# Fitting a nanobody to an ABM domain-containing protein

An arginine sits in a loop of the target, an ABM domain-containing protein from Sordariales, offering both a positive charge and a long side chain to pack against. A strand follows it, and helices lie nearby. All structures and outcomes described here are predictions, and none rests on a binding measurement.

Target sequence: MKFLALFLSTLLPFSNALGSRSTSASPYGVSLQATIQVAPENATRFIEIAKPIVAVPLCHFFELYQSLEDPGVISWVENWDATAEWLVNVQLPKEYYKGYLEATEPMYIRPREMKIVNRVGPPFAFYKSWNREA

Starting nanobody (VHH): QVQLVESGGGLVQAGGSLRLSCAASGRTSSIFTTGWFRQAPGKEREFVAVVYWKTGSTDYAHSVKGRFTISRDNAKNTVYLQMNSLKPEDTAVYYCAVNLLGEGFIFRDYWGQGTQVTVSS

A model of the two together, with the target as the first chain:
Amino acid sequence: MKFLALFLSTLLPFSNALGSRSTSASPYGVSLQATIQVAPENATRFIEIAKPIVAVPLCHFFELYQSLEDPGVISWVENWDATAEWLVNVQLPKEYYKGYLEATEPMYIRPREMKIVNRVGPPFAFYKSWNREA
Amino acid sequence: QVQLVESGGGLVQAGGSLRLSCAASGRTSSIFTTGWFRQAPGKEREFVAVVYWKTGSTDYAHSVKGRFTISRDNAKNTVYLQMNSLKPEDTAVYYCAVNLLGEGFIFRDYWGQGTQVTVSS
Repeated sequence: MKFLALFLSTLLPFSNALGSRSTSASPYGVSLQATIQVAPENATRFIEIAKPIVAVPLCHFFELYQSLEDPGVISWVENWDATAEWLVNVQLPKEYYKGYLEATEPMYIRPREMKIVNRVGPPFAFYKSWNREA
Repeated sequence: QVQLVESGGGLVQAGGSLRLSCAASGRTSSIFTTGWFRQAPGKEREFVAVVYWKTGSTDYAHSVKGRFTISRDNAKNTVYLQMNSLKPEDTAVYYCAVNLLGEGFIFRDYWGQGTQVTVSS
């Protein structure tokens, strides 16, 4: 269980009784953006531990990045068809994260950076296929 | 801008108990979890326990569940780890860590300096 995720529900200043997004909320959902650092020799192990947790229904996009300068610096984005409040209160506390969190949080050699932001949406959210030969 | 001070470590015989404290100072109104991690000599650091600051909800590593209890005193901005039925395998440096949520949904971790726990057989 991610101890970061378990706290955020109490600080979402925006949602009122209707469960709607705040006046600053995007109709296109949110992105969770994270950067971590492990020792370079642990980078492959971190990536292997992370693989099982990416298959989650409401996550419409996930991509993991590795620094060109330091293979131990890894970042990712997750785009969710959900509010920030839902992500913090419902998704991030889910039990299936526990194995990942227990294994990876001790590996961090500096404080992790994570934030949730609104998605701006079209035209700034599209993909083009690059594998047309299948 | 959070300072963390761990205390309460020491030497104890197997089967004994210790109580660790993590006192937080600075901008503590923003602290939302406090957790404990440990690292034994020659081993990787591992998760031990966490508590939600506002609700008091907790979680534990499987290896300590039922033996360790995390609790808090909000008036003193202090979190405790009660360690009962200690085993030699619990010997480690114990670190507290806090997660702070700032404005704009930005998360930040802070770590204490560690306190030694030694469990003799």

Numbering is sequential along each chain and follows no antibody scheme. Every mutation is in the binder and is made on the parent, the best design so far.

## CDR3 and CDR1

What does D109L do in CDR3, where the aspartate rests against target P111 and forms a salt bridge with target R112? Predicted binding is far weaker, and the starting design stays the parent. The variant cannot be placed reliably, but a likely cause is that leucine offers no charge to pair with the arginine.

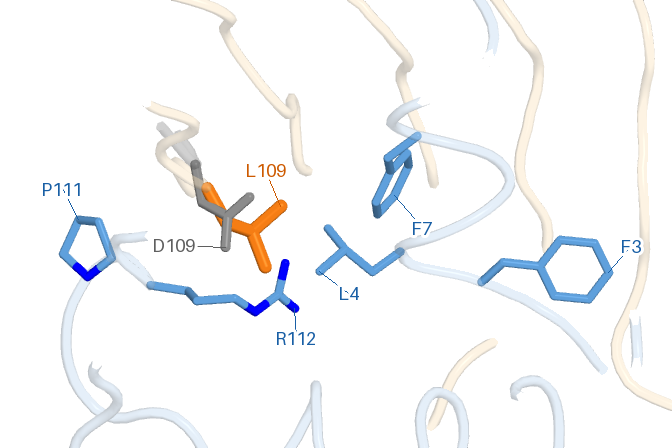
D109L near target P111 and R112, with the old side chain gray, the new one orange and target residues blue. Here and below, any dashes link polar atoms that lie close in one sampled model; the description keeps to bonds found in a majority of the models.

Binder F105, also in CDR3, touches target A84 and shares a backbone hydrogen bond with target I116, so how does F105L fare? It ranks far worse, with no dependable binding geometry. Leucine has the same backbone groups, which suggests that the aromatic ring helps seat this segment beside the target's strand.

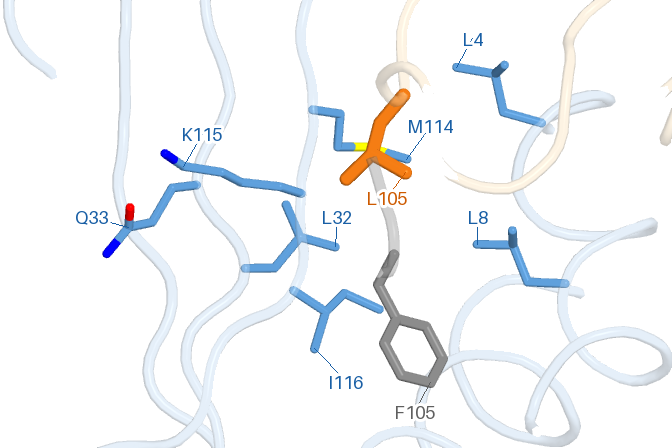
F105L, overlaid on the parent's pose, with target M114, K115 and I116.

What follows from F32V, at a CDR1 ring that lies against target F7 and L11? The modelled interaction gets much weaker, and the pose becomes uncertain. A short, branched valine probably cannot cover the nonpolar surface that a ring reaches.

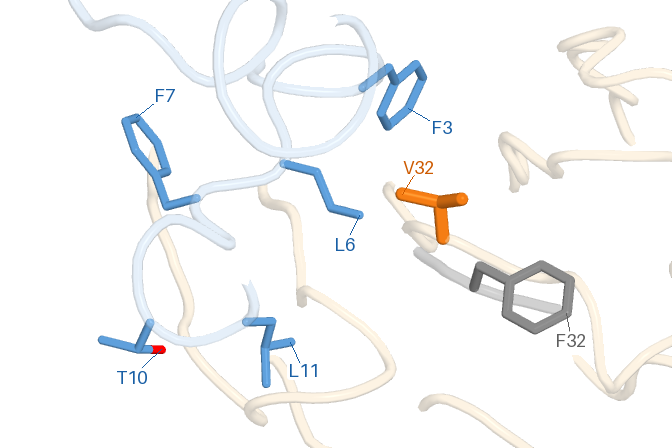
F32V with target F3, F7 and L11.

How does L101I compare, given that this CDR3 leucine contacts target L11? It comes out behind in the prediction. No reliable pose shows why, although isoleucine branches closer to the backbone and may fit differently despite its equal size.

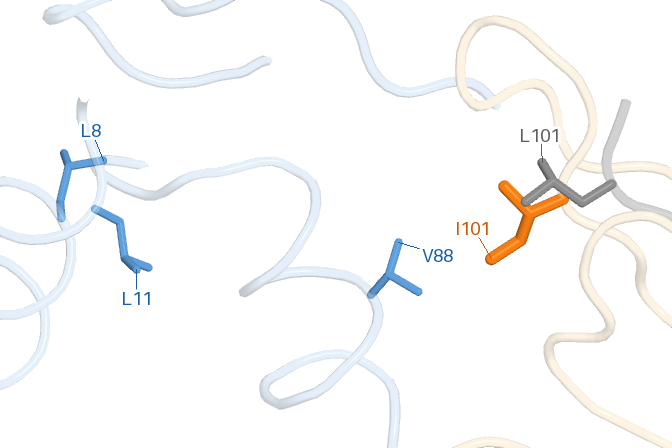
L101I with target L8, L11 and V88.

What happens with F32V/N99F, which changes both the ring on target F7 and L11 and a CDR3 asparagine that only grazes target F7? The variant is a far poorer predicted binder and has no trustworthy placement. F32V is already very costly alone, so the effect of N99F cannot be read from this pair.

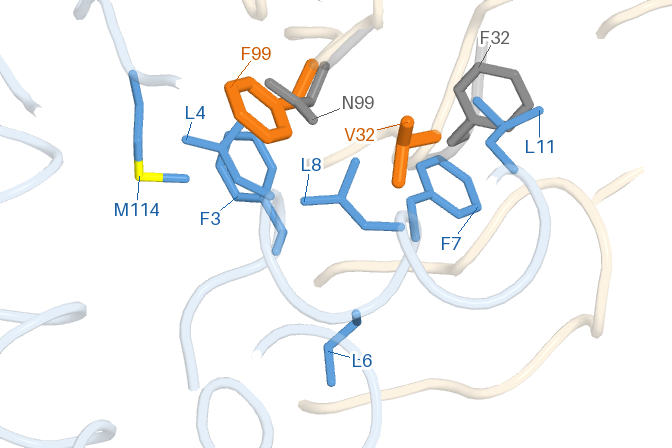
F32V/N99F, overlaid on the parent's pose, with target F7, L11 and M114.

What does N99L do by itself to that asparagine at the edge of target F7? Predicted binding is much stronger, and this variant becomes the parent. The binder shifts, its L99 brushing target R112 and M114 while its L101 gains packing against target V88. Such light contacts hardly explain so large a gain. A medium-sized nonpolar side chain may help CDR3 settle into a more favorable arrangement.

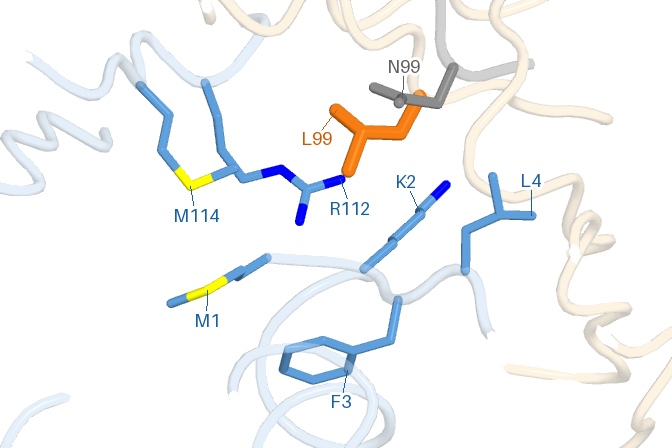
N99L with target F3, R112 and M114.

## CDR2 and CDR1

In CDR2, K54 now touches target L11 and hydrogen bonds to target N89, while binder T55 has no consistent partner. How does K54F/T55W rank? It ranks far worse than the N99L parent. In a shifted pose, the phenylalanine meets target V88 and P93, and the tryptophan lies on target P93, K94, E95 and K98. Binder W111 gains packing too, but binder R45 loses its hold on target P106, and binder F105 leaves target E85. These losses and the missing lysine hydrogen bond may outweigh the new packing, though neither mutation can be blamed separately.

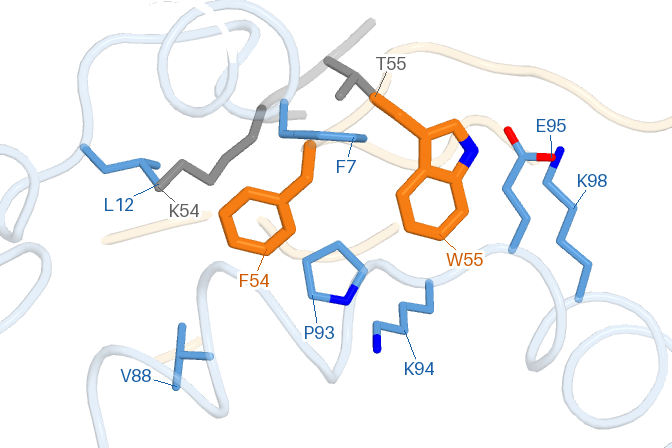
K54F/T55W with target V88, P93, K94, E95 and K98.

What comes of S57R, at another CDR2 position with no regular target contact? The modelled interaction gets stronger, and S57R joins N99L in the parent. The arginine hydrogen bonds to the backbone of target P93 and leans on target E95, and a shift in pose brings binder Y52 against that proline as well. The longer side chain plausibly spans a gap that serine cannot.

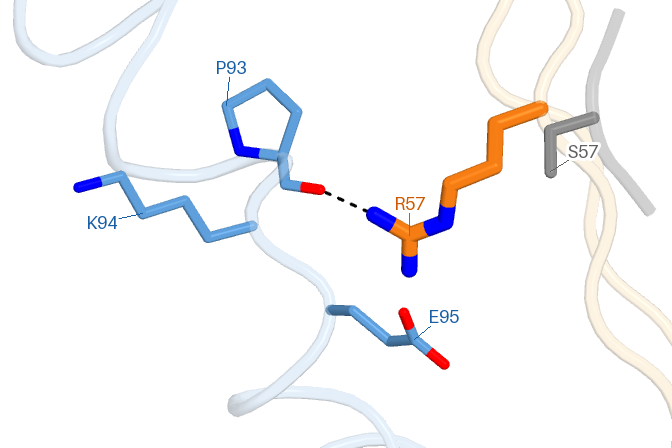
S57R with target P93, K94 and E95.

Binder F32 now lies against target V88, L92 and P93, while its CDR1 neighbor T33 makes no lasting contact. What is the effect of F32Y/T33H? The variant is a better predicted binder, and both mutations are carried forward. The tyrosine keeps the packing on target V88 and L92 and adds a hydrogen bond to the V88 backbone, while the histidine hydrogen bonds to target E105. Binder K54 gains contact with target P93 as binder Y52 loses it, and binder D59 forms a salt bridge with target K98. The added polar contacts probably help, but the credit belongs to the pair.

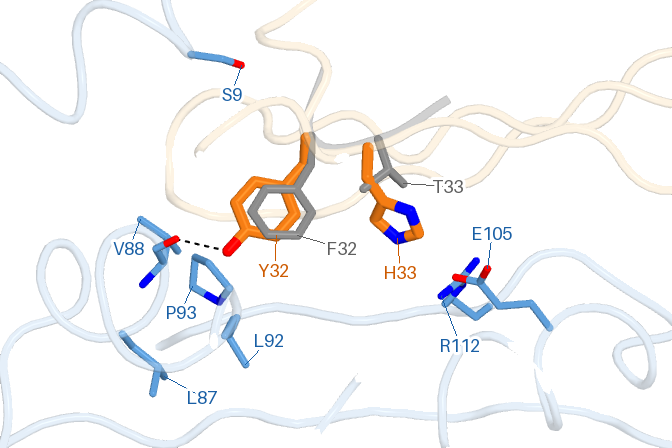
F32Y/T33H, with the old binder overlaid on the new pose, beside target V88, L92, P93 and E105.

## CDR3 and CDR2

What does F105Y/D109E do, when the ring covers target A84, E85, V88 and I116, and the aspartate touches target P111 and holds target R112 through packing, a salt bridge and a hydrogen bond to its backbone? Predicted binding is weaker, so the parent stands. Glutamate preserves the aspartate's contacts, and tyrosine loses only target E85. As the pose shifts, binder Y32 leaves target L92 and binder L99 leaves target R112, although binder R57 and W111 gain contacts. The extra bulk of either mutation may disturb the fit.

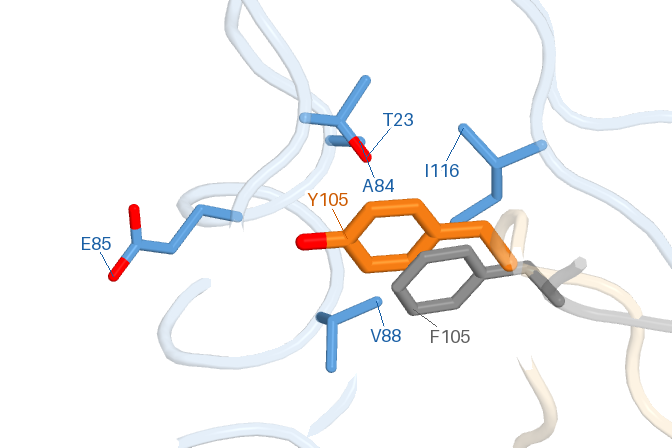
F105Y with target A84, E85, V88 and I116.

Binder D59 in CDR2 touches both target K98, its salt bridge partner, and the like-charged target E102. Where does D59N land? It comes out behind in the prediction. The binder adopts a different pose, in which the asparagine hydrogen bonds to target E105 and to the backbone of target L101 and E102. The lost salt bridge seems to be worth more than these bonds and the relief of repulsion, though the changed pose clouds the comparison.

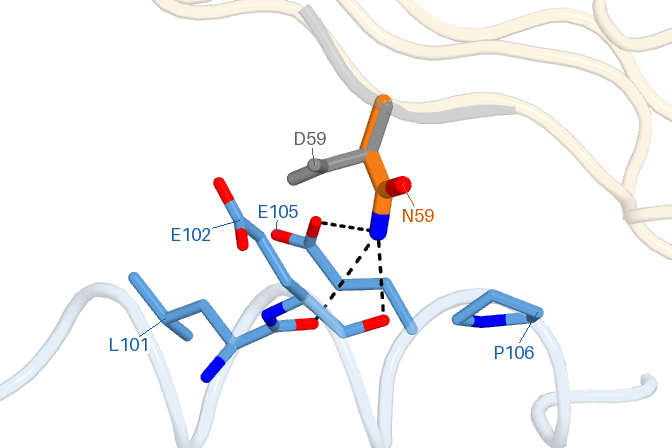
D59N, with the old binder overlaid on the new pose, beside target L101, E102 and E105.

How does the interface respond to K54V, where the lysine lies along target N89 and P93? The modelled interaction gets far weaker, leaving no reliable pose. Lysine's long, flexible chain and polar tip may suit this partly polar patch better than a compact hydrocarbon does.

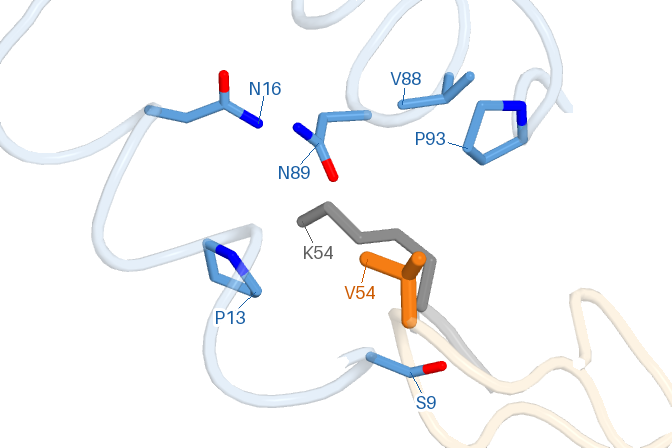
K54V, overlaid on the parent's pose, with target V88, N89 and P93.

## CDR3 along the target's loop and strand

What about D109I, at the aspartate that rests on target P111 and pairs with target R112? It ranks far worse, and its placement is uncertain. As with leucine earlier, the likely problem is a nonpolar side chain that can neither balance the arginine's charge nor accept a hydrogen bond.

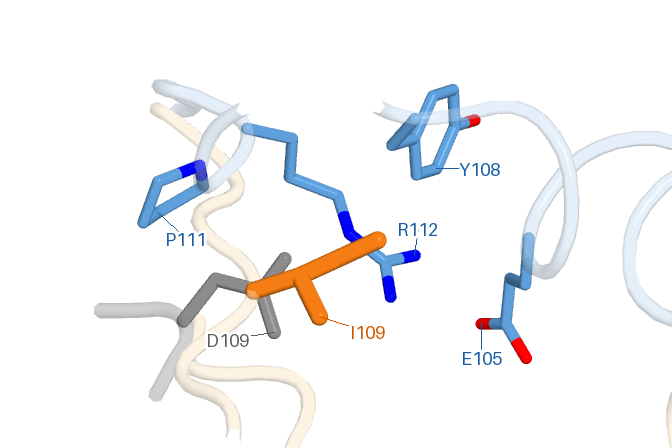
D109I, overlaid on the parent's pose, with target Y108, P111 and R112.

Binder F107 nestles against target V88, M114 and I116, and its backbone hydrogen bonds to that of M114. What does F107P do? Predicted binding is much weaker, with no clear pose to inspect. Proline lacks both the aromatic ring and a backbone amide hydrogen, so it probably disrupts packing and strand pairing together.

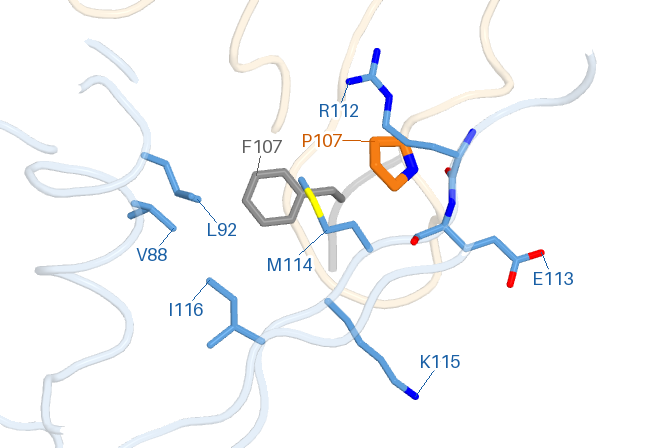
F107P, overlaid on the parent's pose, with target V88, M114 and I116.

How does L99W fare, now that the leucine sits against target R112? The variant is a far poorer predicted binder and cannot be positioned with confidence. Given the gain with leucine, the position seems to suit moderate nonpolar bulk, and tryptophan may simply be too large.

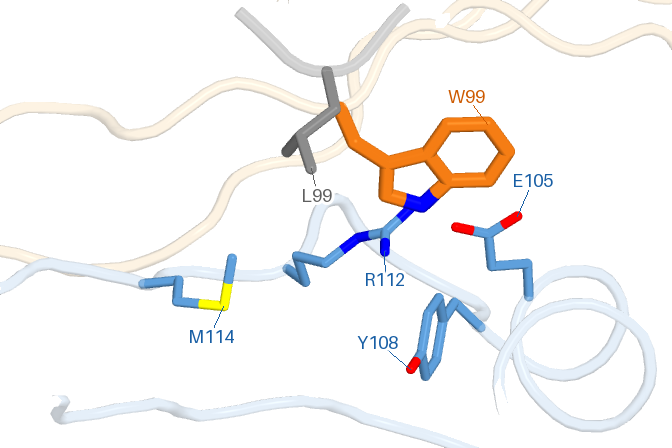
L99W, overlaid on the parent's pose, with target E105, R112 and M114.

Where does F107K rank, with lysine replacing the ring on target V88, M114 and I116? It falls far behind in the prediction and yields no dependable pose. Lysine can still make backbone hydrogen bonds, so the likelier cost is trading a ring for a charge on a hydrophobic patch.

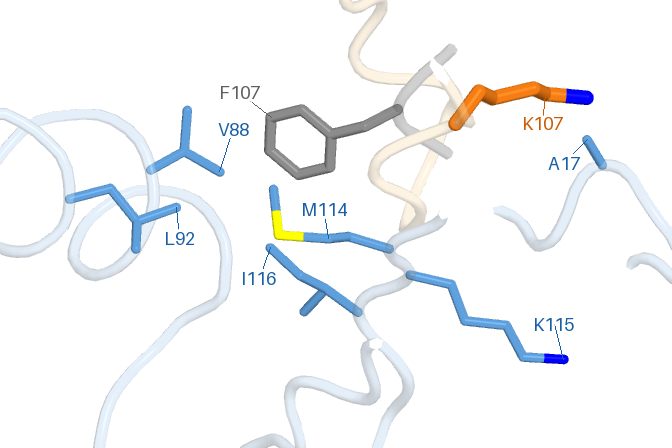
F107K with target V88, M114 and I116.

## CDR1 and the rim of the interface

What is the effect of S29T, at a CDR1 serine with no settled target contact? The variant ranks worse. Threonine finds no partner either, while the pose shifts and binder R57 gains packing and a salt bridge with target E95. The contacts do not explain the decline.

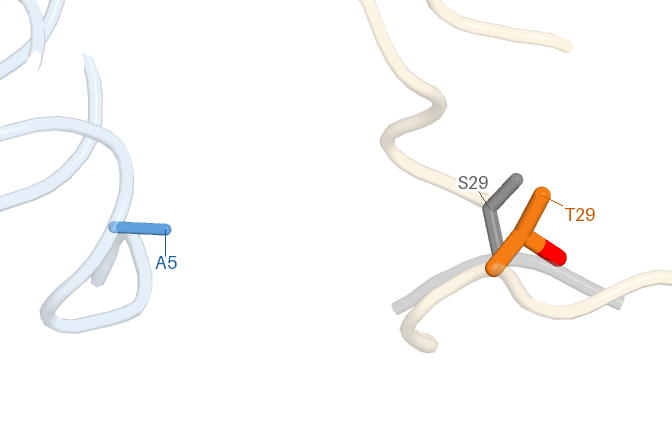
S29T with target A5.

How does S29D/H33N compare, changing that same serine along with the histidine that hydrogen bonds to target E105? The modelled interaction gets much weaker. Neither new residue engages the target consistently. In the shifted pose, binder Y32 loses target L92 and binder K54 loses target P93, though binder R45 gains a hydrogen bond to the backbone of target P106. Losing the histidine's bond is a plausible cause, but S29D may contribute too.

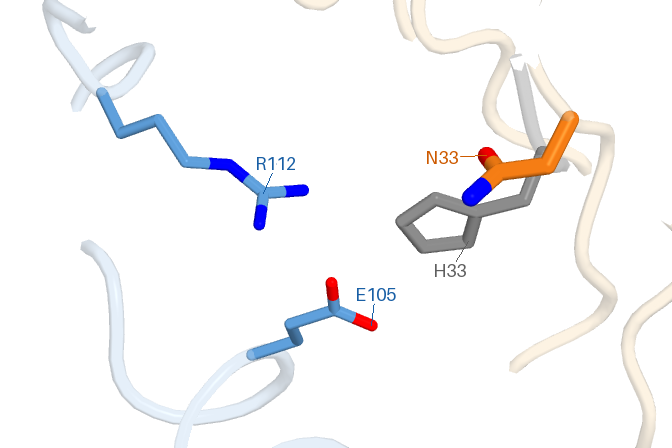
H33N with target E105 and R112.

## The whole interface

The best design overall carries F32Y/T33H/S57R/N99L. It ranks far better than the start, and its interface is predicted with confidence.

Final nanobody: QVQLVESGGGLVQAGGSLRLSCAASGRTSSIYHTGWFRQAPGKEREFVAVVYWKTGRTDYAHSVKGRFTISRDNAKNTVYLQMNSLKPEDTAVYYCAVLLLGEGFIFRDYWGQGTQVTVSS

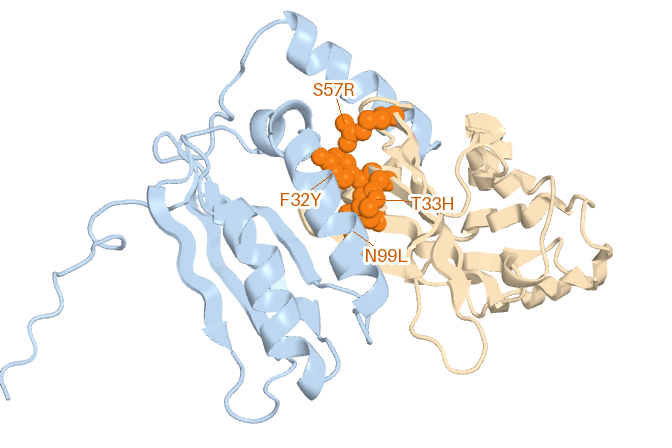
The whole final complex, with the target pale blue, the binder pale orange and the side chains that differ from the start as orange spheres.

The predictions favor a CDR3 that pairs backbone to backbone with target M114 and I116, with phenylalanines at binder positions 105 and 107 covering the nonpolar surface around target V88. They also favor an aspartate at binder position 109 facing target R112, and leucines at binder positions 99 and 101.

Around that core, the favored CDR1 combines Y32 and H33, which hydrogen bond to the target's V88 backbone and to its E105. In CDR2, the predictions prefer K54 against target N89 and P93, and D59 opposite target K98. Arginine is favored at binder position 57, although its contacts come and go between models. The framework adds packing on target E102, E105 and P106, plus a salt bridge from binder E44 to target R45.

On the binder, the predictions argue against removing the negative charge at 59 or 109, replacing the rings at 32, 105 or 107 with nonaromatic side chains, shortening 54 to valine, or enlarging 99 to tryptophan. Even conservative mutations can rank worse here, and added contacts do not ensure stronger predicted binding when the pose moves with them.